# A minibinder at the strand edge of a Tll0287-like domain

The starting design was a 69-residue minibinder that lay along a strand and a helix of its target, a Tll0287-like domain-containing protein from Alteromonadaceae. All structures and outcomes described here were computed, not measured.

Target sequence: MKTVLVGLVAGGLLFCPYAPATNTAQLKADAQAKVQTFAKTLKGELLTAINQGGLVNAIDVCNLKAPAIAAQLSTDGWSVKRTALRVRNPANAPDDWERNVLDYFSATMAKQPATPSIQATSVDAAPFRYMQTIKTGQMCLACHGSNVSADVQAALTKRYPQDQATGFKLGDLRGAFSLQYEGPR

Starting binder: QPRLIAIRAETEDGKRKIILTFQDPDGDIYEIEIELAEDQRPFSEEFLRFLAEYFGVPFEELLELLRRQ

Folding the sequences together gives this model.
């Protein structure tokens, strides 16, 4: 009877470099991934809505879908939203910290209009907070520009009677993604 | 009033950035990261003077922060 017990496979454990290097670095990466998902998902919903029923339909879809996407991403201790100095949805009004960051973003983009994006990240703070600029793109101008059509304006007035978010130019700061992490508790 | 405590330039994955480190009056520290366009210079005099004015820092102090890179 030959009993050979040689089954030591210990060589595969050299890849434990992800003891959390710093909580901040991982939280920043997670925040950036949520922003990418939010932006991609909402853009897809808006494009579909425009193709199905034009800009008026996109306003109705945005009114329902943007908060829903934010809620779906607000998991595992995360709060995910958008905020702006001039809001379309009053629920997106900034707090004091968000307003200060938005003011800085706006002033910087006025001086550096070619800047693709600006981010703000907590380094040593609780809760962890992250913000990323949303610039006015060409697609945004149909609903956020200076020459919004009469039917679009009527839909905006109906869905967003307190709307402050028209008169933007290409490259202007529309707002920011604003994320906060408080942990699983 | 937030206090600017560091300023640096970095390149990550081929993207050039300016990073500013701030401390709030409560002692909390955060970073602002400005991605640069392809032809954008990181530390033009105009931009540095904007930063100095915006944060209420003497221009010479801002230059000293850059020298600590």

The binder's third strand paired with the target's backbone from Ser117 to Asp124. Alongside it, the binder's helix laid Phe47, Phe50, Leu51, Tyr54 and Phe55 against a target surface formed by Tyr104, Ala107, Thr108, Lys111 and Gln112. Each variant was made from the best design so far and compared with it.

## The paired strand and its surroundings

The predicted consequence of Ile29Asn/Ile34Phe/Gln40His/Phe47Thr was greatly weakened binding. Binder Ile29 and Ile34 had rested on target Val123 and Ile118, Gln40 had hydrogen-bonded to a target loop, and Phe47 had covered target Thr108. Lost nonpolar contact may have mattered, but no reliable pose emerged to show it.

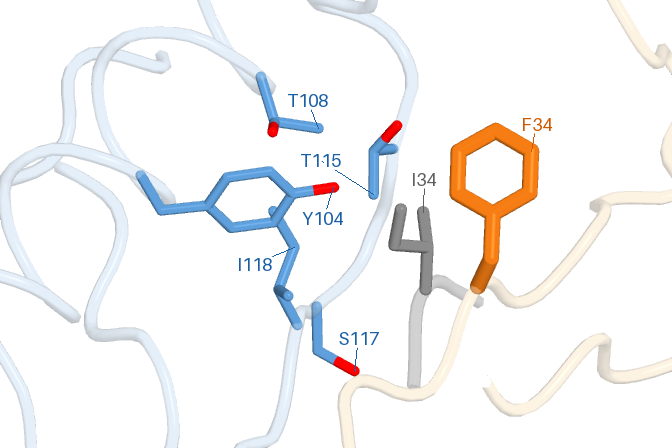
Ile34Phe overlaid on the earlier pose near target Tyr104 and Ile118, with the old side chain gray, the new one orange and target residues blue. Each close-up shows one of several predicted models, with close polar atoms joined by dashes; a bond that most other predictions lack is treated as absent in the text.

Once the binder acquired Glu33Lys/Glu35Gln/Glu46Asp/Phe47Leu, the modelled complex was far less stable. Binder Glu33 had formed a salt bridge with target Lys28, so lysine plausibly turned attraction into repulsion, although the variant could not be placed with confidence.

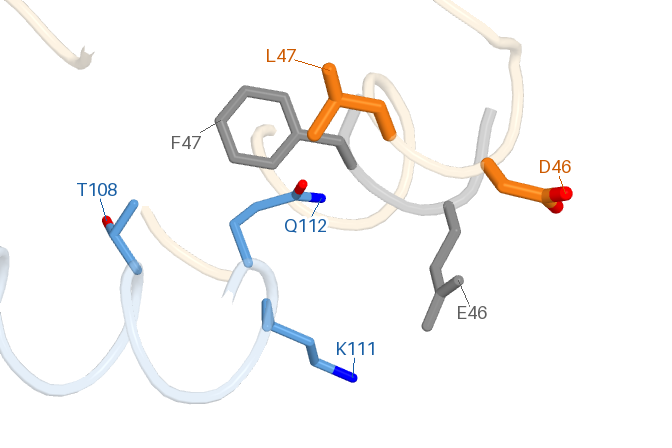
Phe47Leu and Glu46Asp overlaid on the earlier pose, beside target Thr108, Lys111 and Gln112.

When Tyr30His/Ile34Val/Gln40Asp/Phe55Ala was present, the binder's predicted hold loosened. Positions 30, 40 and 55 lost their steady contacts, and the binder sat differently, with residue 34 moving from target Ile118 to target Leu47 and Thr48.

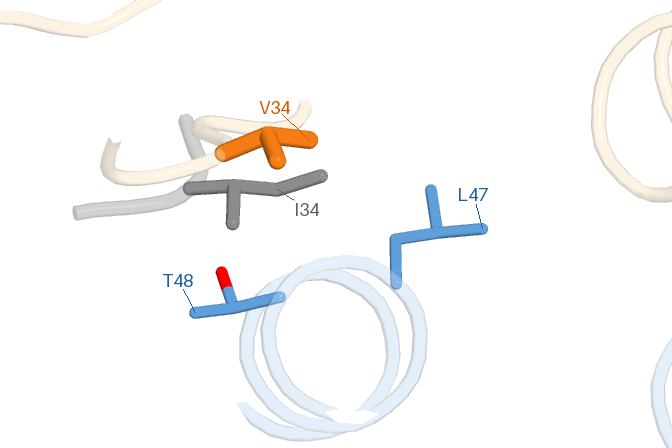
Ile34Val near target Leu47 and Thr48, with the old binder overlaid on the new pose.

With Leu20Phe/Ile32Val/Glu35Asn/Ala37Gln installed, the design was predicted to be a far inferior binder. Its Ile32 had touched target Tyr104 and Ala120, Glu35 had hydrogen-bonded to target Ser117, and Ala37 had met target Ala114. The new pose was too uncertain to identify a cause.

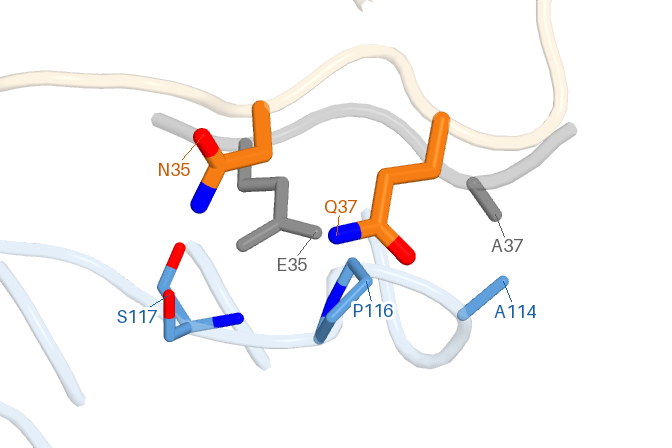
Glu35Asn and Ala37Gln overlaid on the earlier pose, beside target Ala114, Pro116 and Ser117.

Lys17Phe/Glu33Phe resulted in stronger predicted binding and was carried forward. Binder residue 33 exchanged its salt bridge for packing against target Lys28 and Thr121, keeping its backbone bond to target Gln119. Binder Glu12 took over the salt bridge, while Phe17 only grazed the target. Lysine has a hydrocarbon stem and a charged tip, and the new arrangement may have satisfied both.

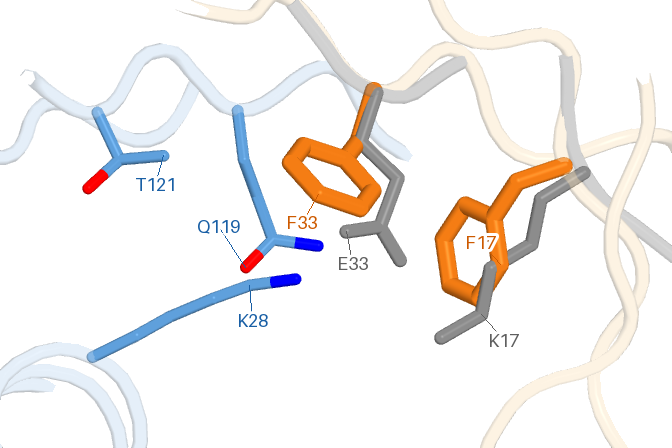
Glu33Phe and Lys17Phe with target Lys28, Gln119 and Thr121.

Adding Ile29Val/Glu46Asp made the modelled complex more stable, and both mutations were kept. Binder Val29 regained a backbone-to-backbone bond with target Asp124 that the previous step had lost, and neighbouring Tyr30 gained packing on target Trp97, Ser122 and Ala125. Binder Asp46 formed a salt bridge with target Lys111, which glutamate had scarcely touched. Either site could have supplied the gain.

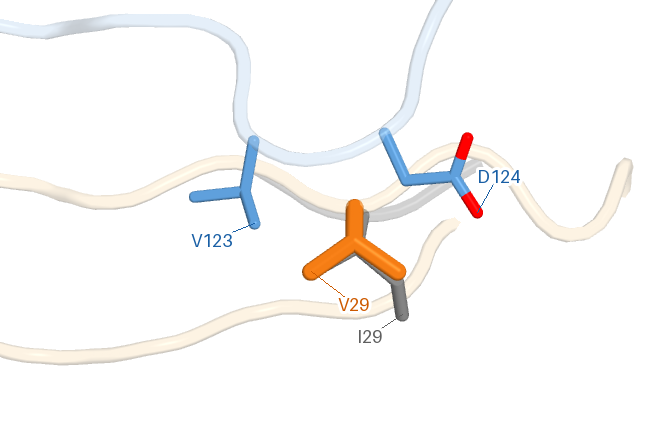
Ile29Val with target Val123 and Asp124.

With Ile34Val/Ala37Pro present, the predicted hold loosened sharply. Binder Ile34 had packed against target Thr108 and Ile118, which valine only brushed. Pro37 touched more of the target's loop, but contacts with target Asp124 and Ala125 disappeared at the strand's other end. Proline's restricted backbone may have disturbed the pairing.

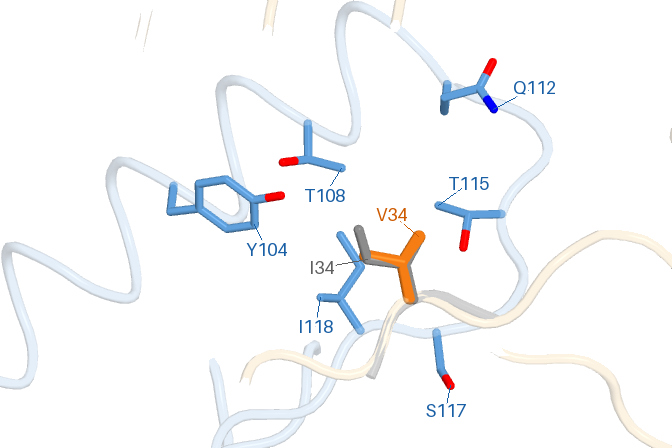
Ile34Val among target Tyr104, Thr108, Thr115 and Ile118.

## The helix face and nearby strand positions

Carrying Phe47Gln/Phe50Leu, the design was a much poorer binder in the prediction. The two rings had covered target Ala107, Thr108, Lys111 and Gln112, whereas their replacements made only glancing contact, suggesting that too little packing remained between the helices.

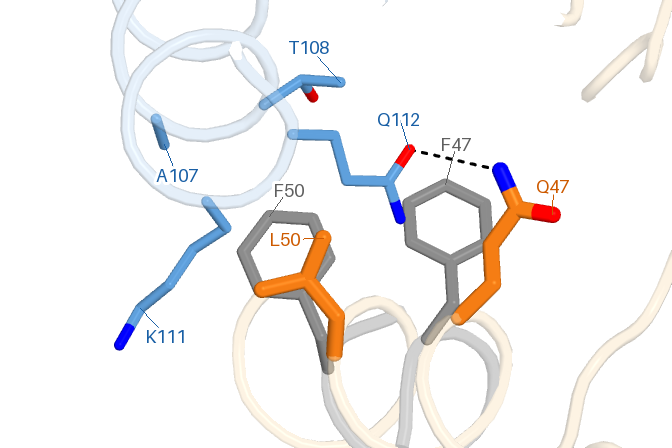
Phe50Leu and Phe47Gln with target Ala107, Thr108, Lys111 and Gln112.

The computed effect of Phe47Thr/Phe55Met was much weaker binding. Binder residue 47 left target Thr108 and Gln112, and residue 55 left target Tyr104. New contacts, including a salt bridge from binder Glu53 to target Lys111, apparently could not compensate.

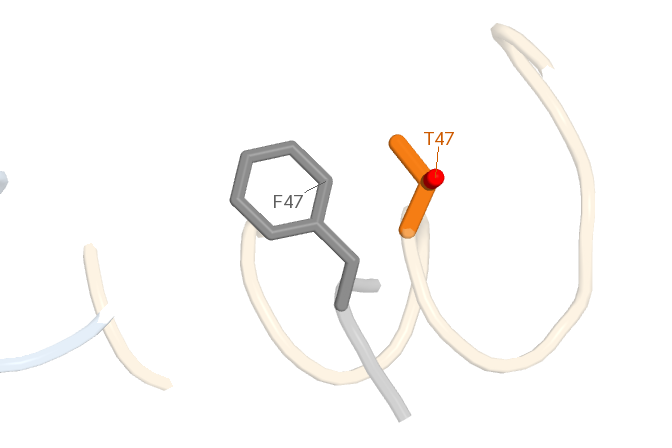
Phe47Thr, with the old binder overlaid on the new pose and no target residue near enough to draw.

After the binder acquired Tyr30Ser/Tyr54Phe, the predicted complex was less stable. Binder Ser30 hydrogen-bonded to target Trp97 but gave up the ring's broad packing. Binder Phe54 retained its packing but lacked the hydroxyl that had bonded to the backbone of target Tyr104. Either loss could have contributed.

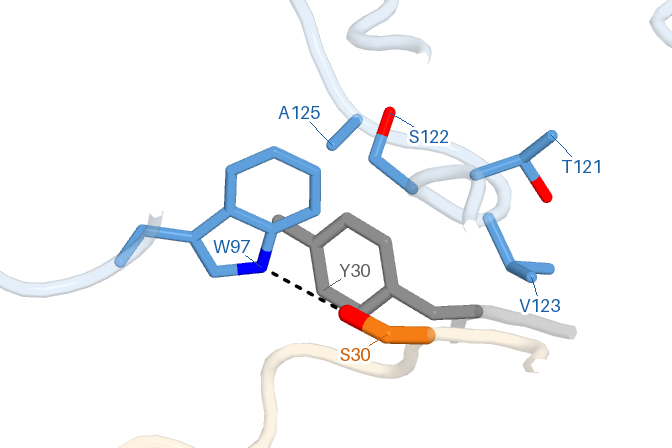
Tyr30Ser with target Trp97, Thr121, Ser122 and Ala125.

With Phe47Gln/Leu51Ile present, the predicted hold stayed about the same, and the pair was not kept. Binder Gln47 made no steady contact, and Ile51, like leucine before it, only skimmed target Tyr104. Phe47 thus seemed dispensable here, which pointed to binder Phe50 and Phe55 as the likelier sources of the earlier helix losses.

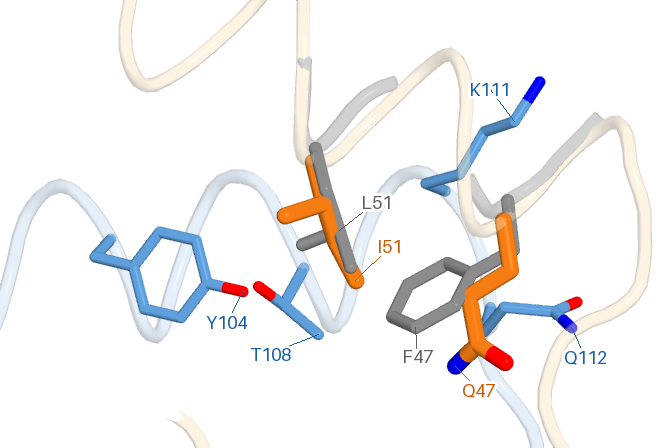
Phe47Gln and Leu51Ile with target Tyr104, Thr108, Lys111 and Gln112.

Installing Glu35Arg/Phe55Leu gave a far inferior predicted binder. The pose changed: binder residue 35 abandoned target Pro116 and Ser117 for target Thr48, and residue 55 lost target Tyr104. Strand and helix were altered together, so their effects could not be separated.

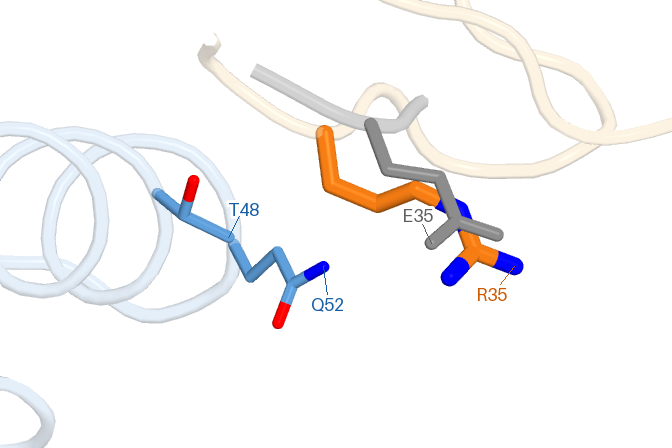
Glu35Arg near target Thr48 and Gln52, with the old binder overlaid on the new pose.

## Side chains along the strand edge

Val29Ala/Phe33Tyr led to weaker predicted binding. Binder Tyr33 reproduced phenylalanine's contacts, but Ala29 lost both packing and backbone bonding with target Asp124, and binder Tyr30 slipped off target Ala125. The contacts implicated the small alanine more than the added hydroxyl.

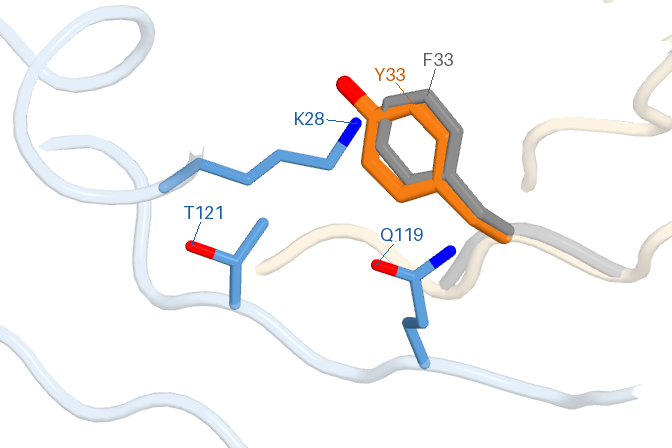
Phe33Tyr with target Lys28, Gln119 and Thr121.

When the binder acquired Glu12Asp/Phe33Leu, the modelled complex was about as stable as before, and neither mutation was retained. Both positions lost contact with target Lys28, while Leu33 packed against target Gln119 and kept its backbone bond there. Engaging that lysine therefore appeared optional.

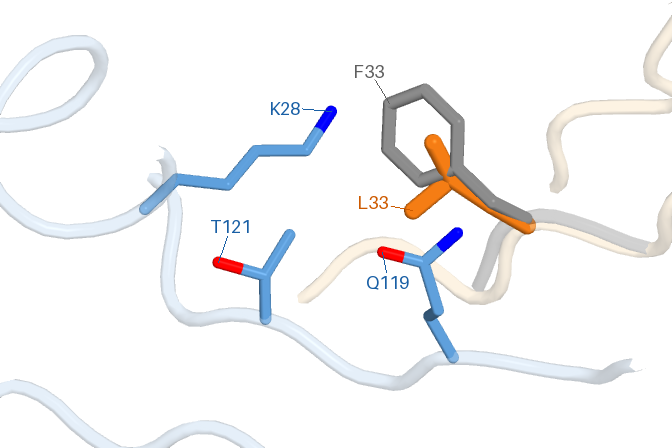
Phe33Leu with target Lys28, Gln119 and Thr121.

With Glu31Asp/Leu36Met present, the computed hold loosened greatly. Binder residue 31 still bonded to the backbone of target Thr121 and lay against target Val123, and residue 36 still hardly reached target Pro116. The contacts did not explain this result.

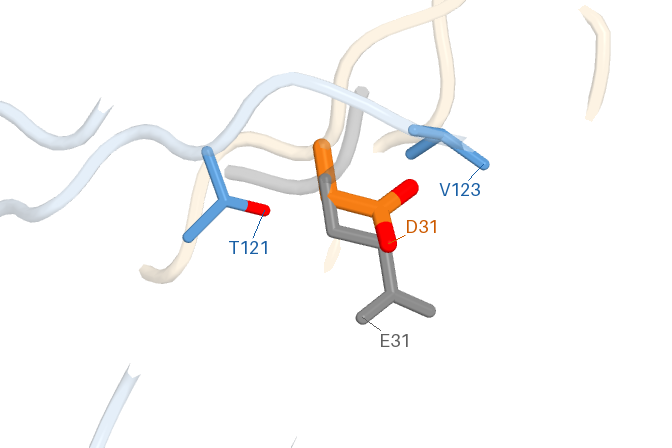
Glu31Asp with target Thr121 and Val123.

With Pro2Asn/Phe22Leu/Tyr30Phe/Ile34Val installed, the design was a superior predicted binder and became the best design so far. Binder Phe30 stayed on target Trp97 and traded its other contacts for target Val101, a nonpolar setting that plausibly suited a ring without a hydroxyl. Binder Asp24 also reached target Trp97, although binder Val29 lost target Asp124. Of the other new residues, Asn2 grazed target Asn100, Leu22 made no steady contact, and Val34 retained target Ile118. No single mutation could be credited, but Ile34Val, previously seen in losing variants, was evidently tolerable.

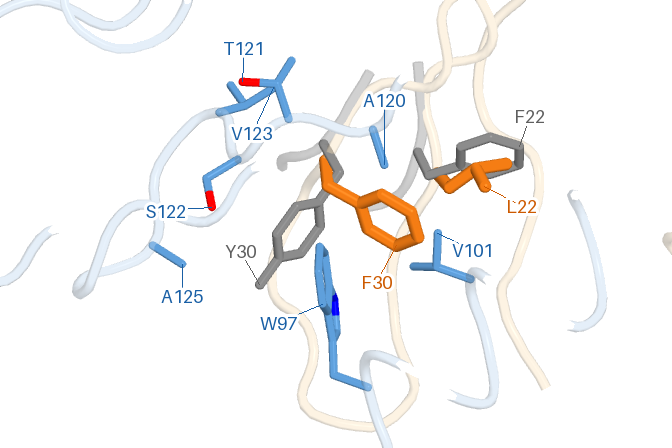
Tyr30Phe and Phe22Leu with target Trp97, Val101, Thr121 and Ser122.

The predicted consequence of Phe33Gln/Phe55Tyr was much weaker binding. Binder Gln33 replaced packing on target Lys28 and Thr121 with a hydrogen bond to the lysine. Binder Tyr55 stayed against target Tyr104, and binder Asn2 gained hydrogen bonds nearby, but the binder's Leu20, Asp24 and Phe30 all lost packing. The added polar contacts seemed a poor exchange.

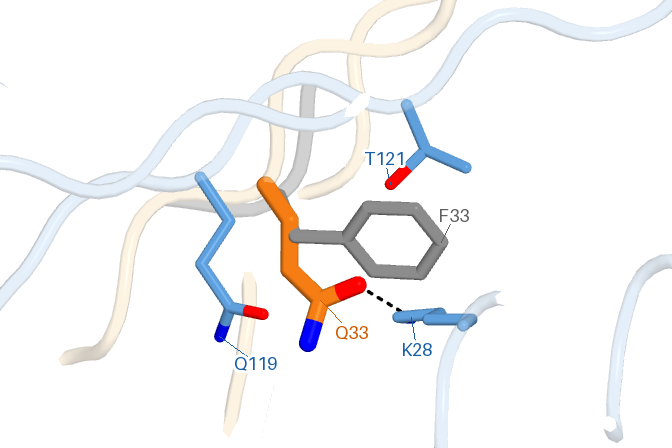
Phe33Gln with target Lys28, Gln119 and Thr121.

## The whole interface

The best design overall carried Pro2Asn/Lys17Phe/Phe22Leu/Ile29Val/Tyr30Phe/Glu33Phe/Ile34Val/Glu46Asp. It had a confidently modelled interface and was predicted to bind far better than the start.

Final binder: QNRLIAIRAETEDGKRFIILTLQDPDGDVFEIFVELAEDQRPFSEDFLRFLAEYFGVPFEELLELLRRQ

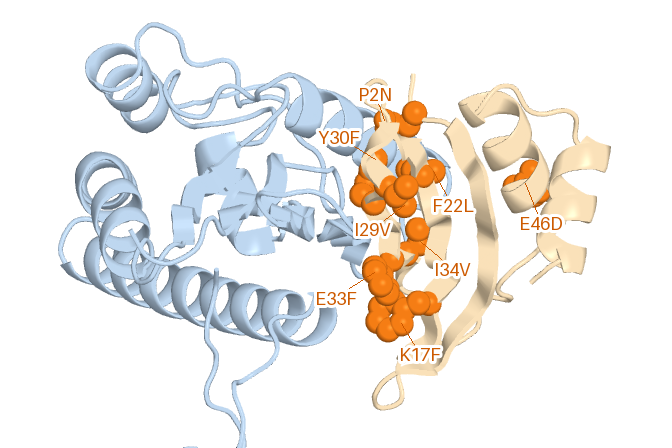
The final complex, with the target pale blue, the binder pale orange and side chains that differ from the start as orange spheres.

The predictions favored a binder strand whose residues 29, 31, 33 and 35 paired with the backbone of target Val123, Thr121, Gln119 and Ser117. Its preferred side chains were largely nonpolar: valine at 29, phenylalanine at 30 against target Trp97 and Val101, isoleucine at 32, phenylalanine or leucine at 33, and valine or isoleucine at 34. Glutamate remained at 31 and 35. On the binder's helix, they favored Phe50, Tyr54 and Phe55 over the target surface from Tyr104 to Lys111, with Asp46 pairing with that lysine. Position 47 appeared more forgiving.

The changes to avoid, on the evidence of these combined mutations, were small or polar replacements at binder positions 29 and 30, lysine or glutamine at 33, proline at 37, substitution of Glu31 or Glu35, and alteration of the rings at 50, 54 and 55. New hydrogen bonds or salt bridges did not rescue predicted binding in the variants that gave up aromatic packing for them.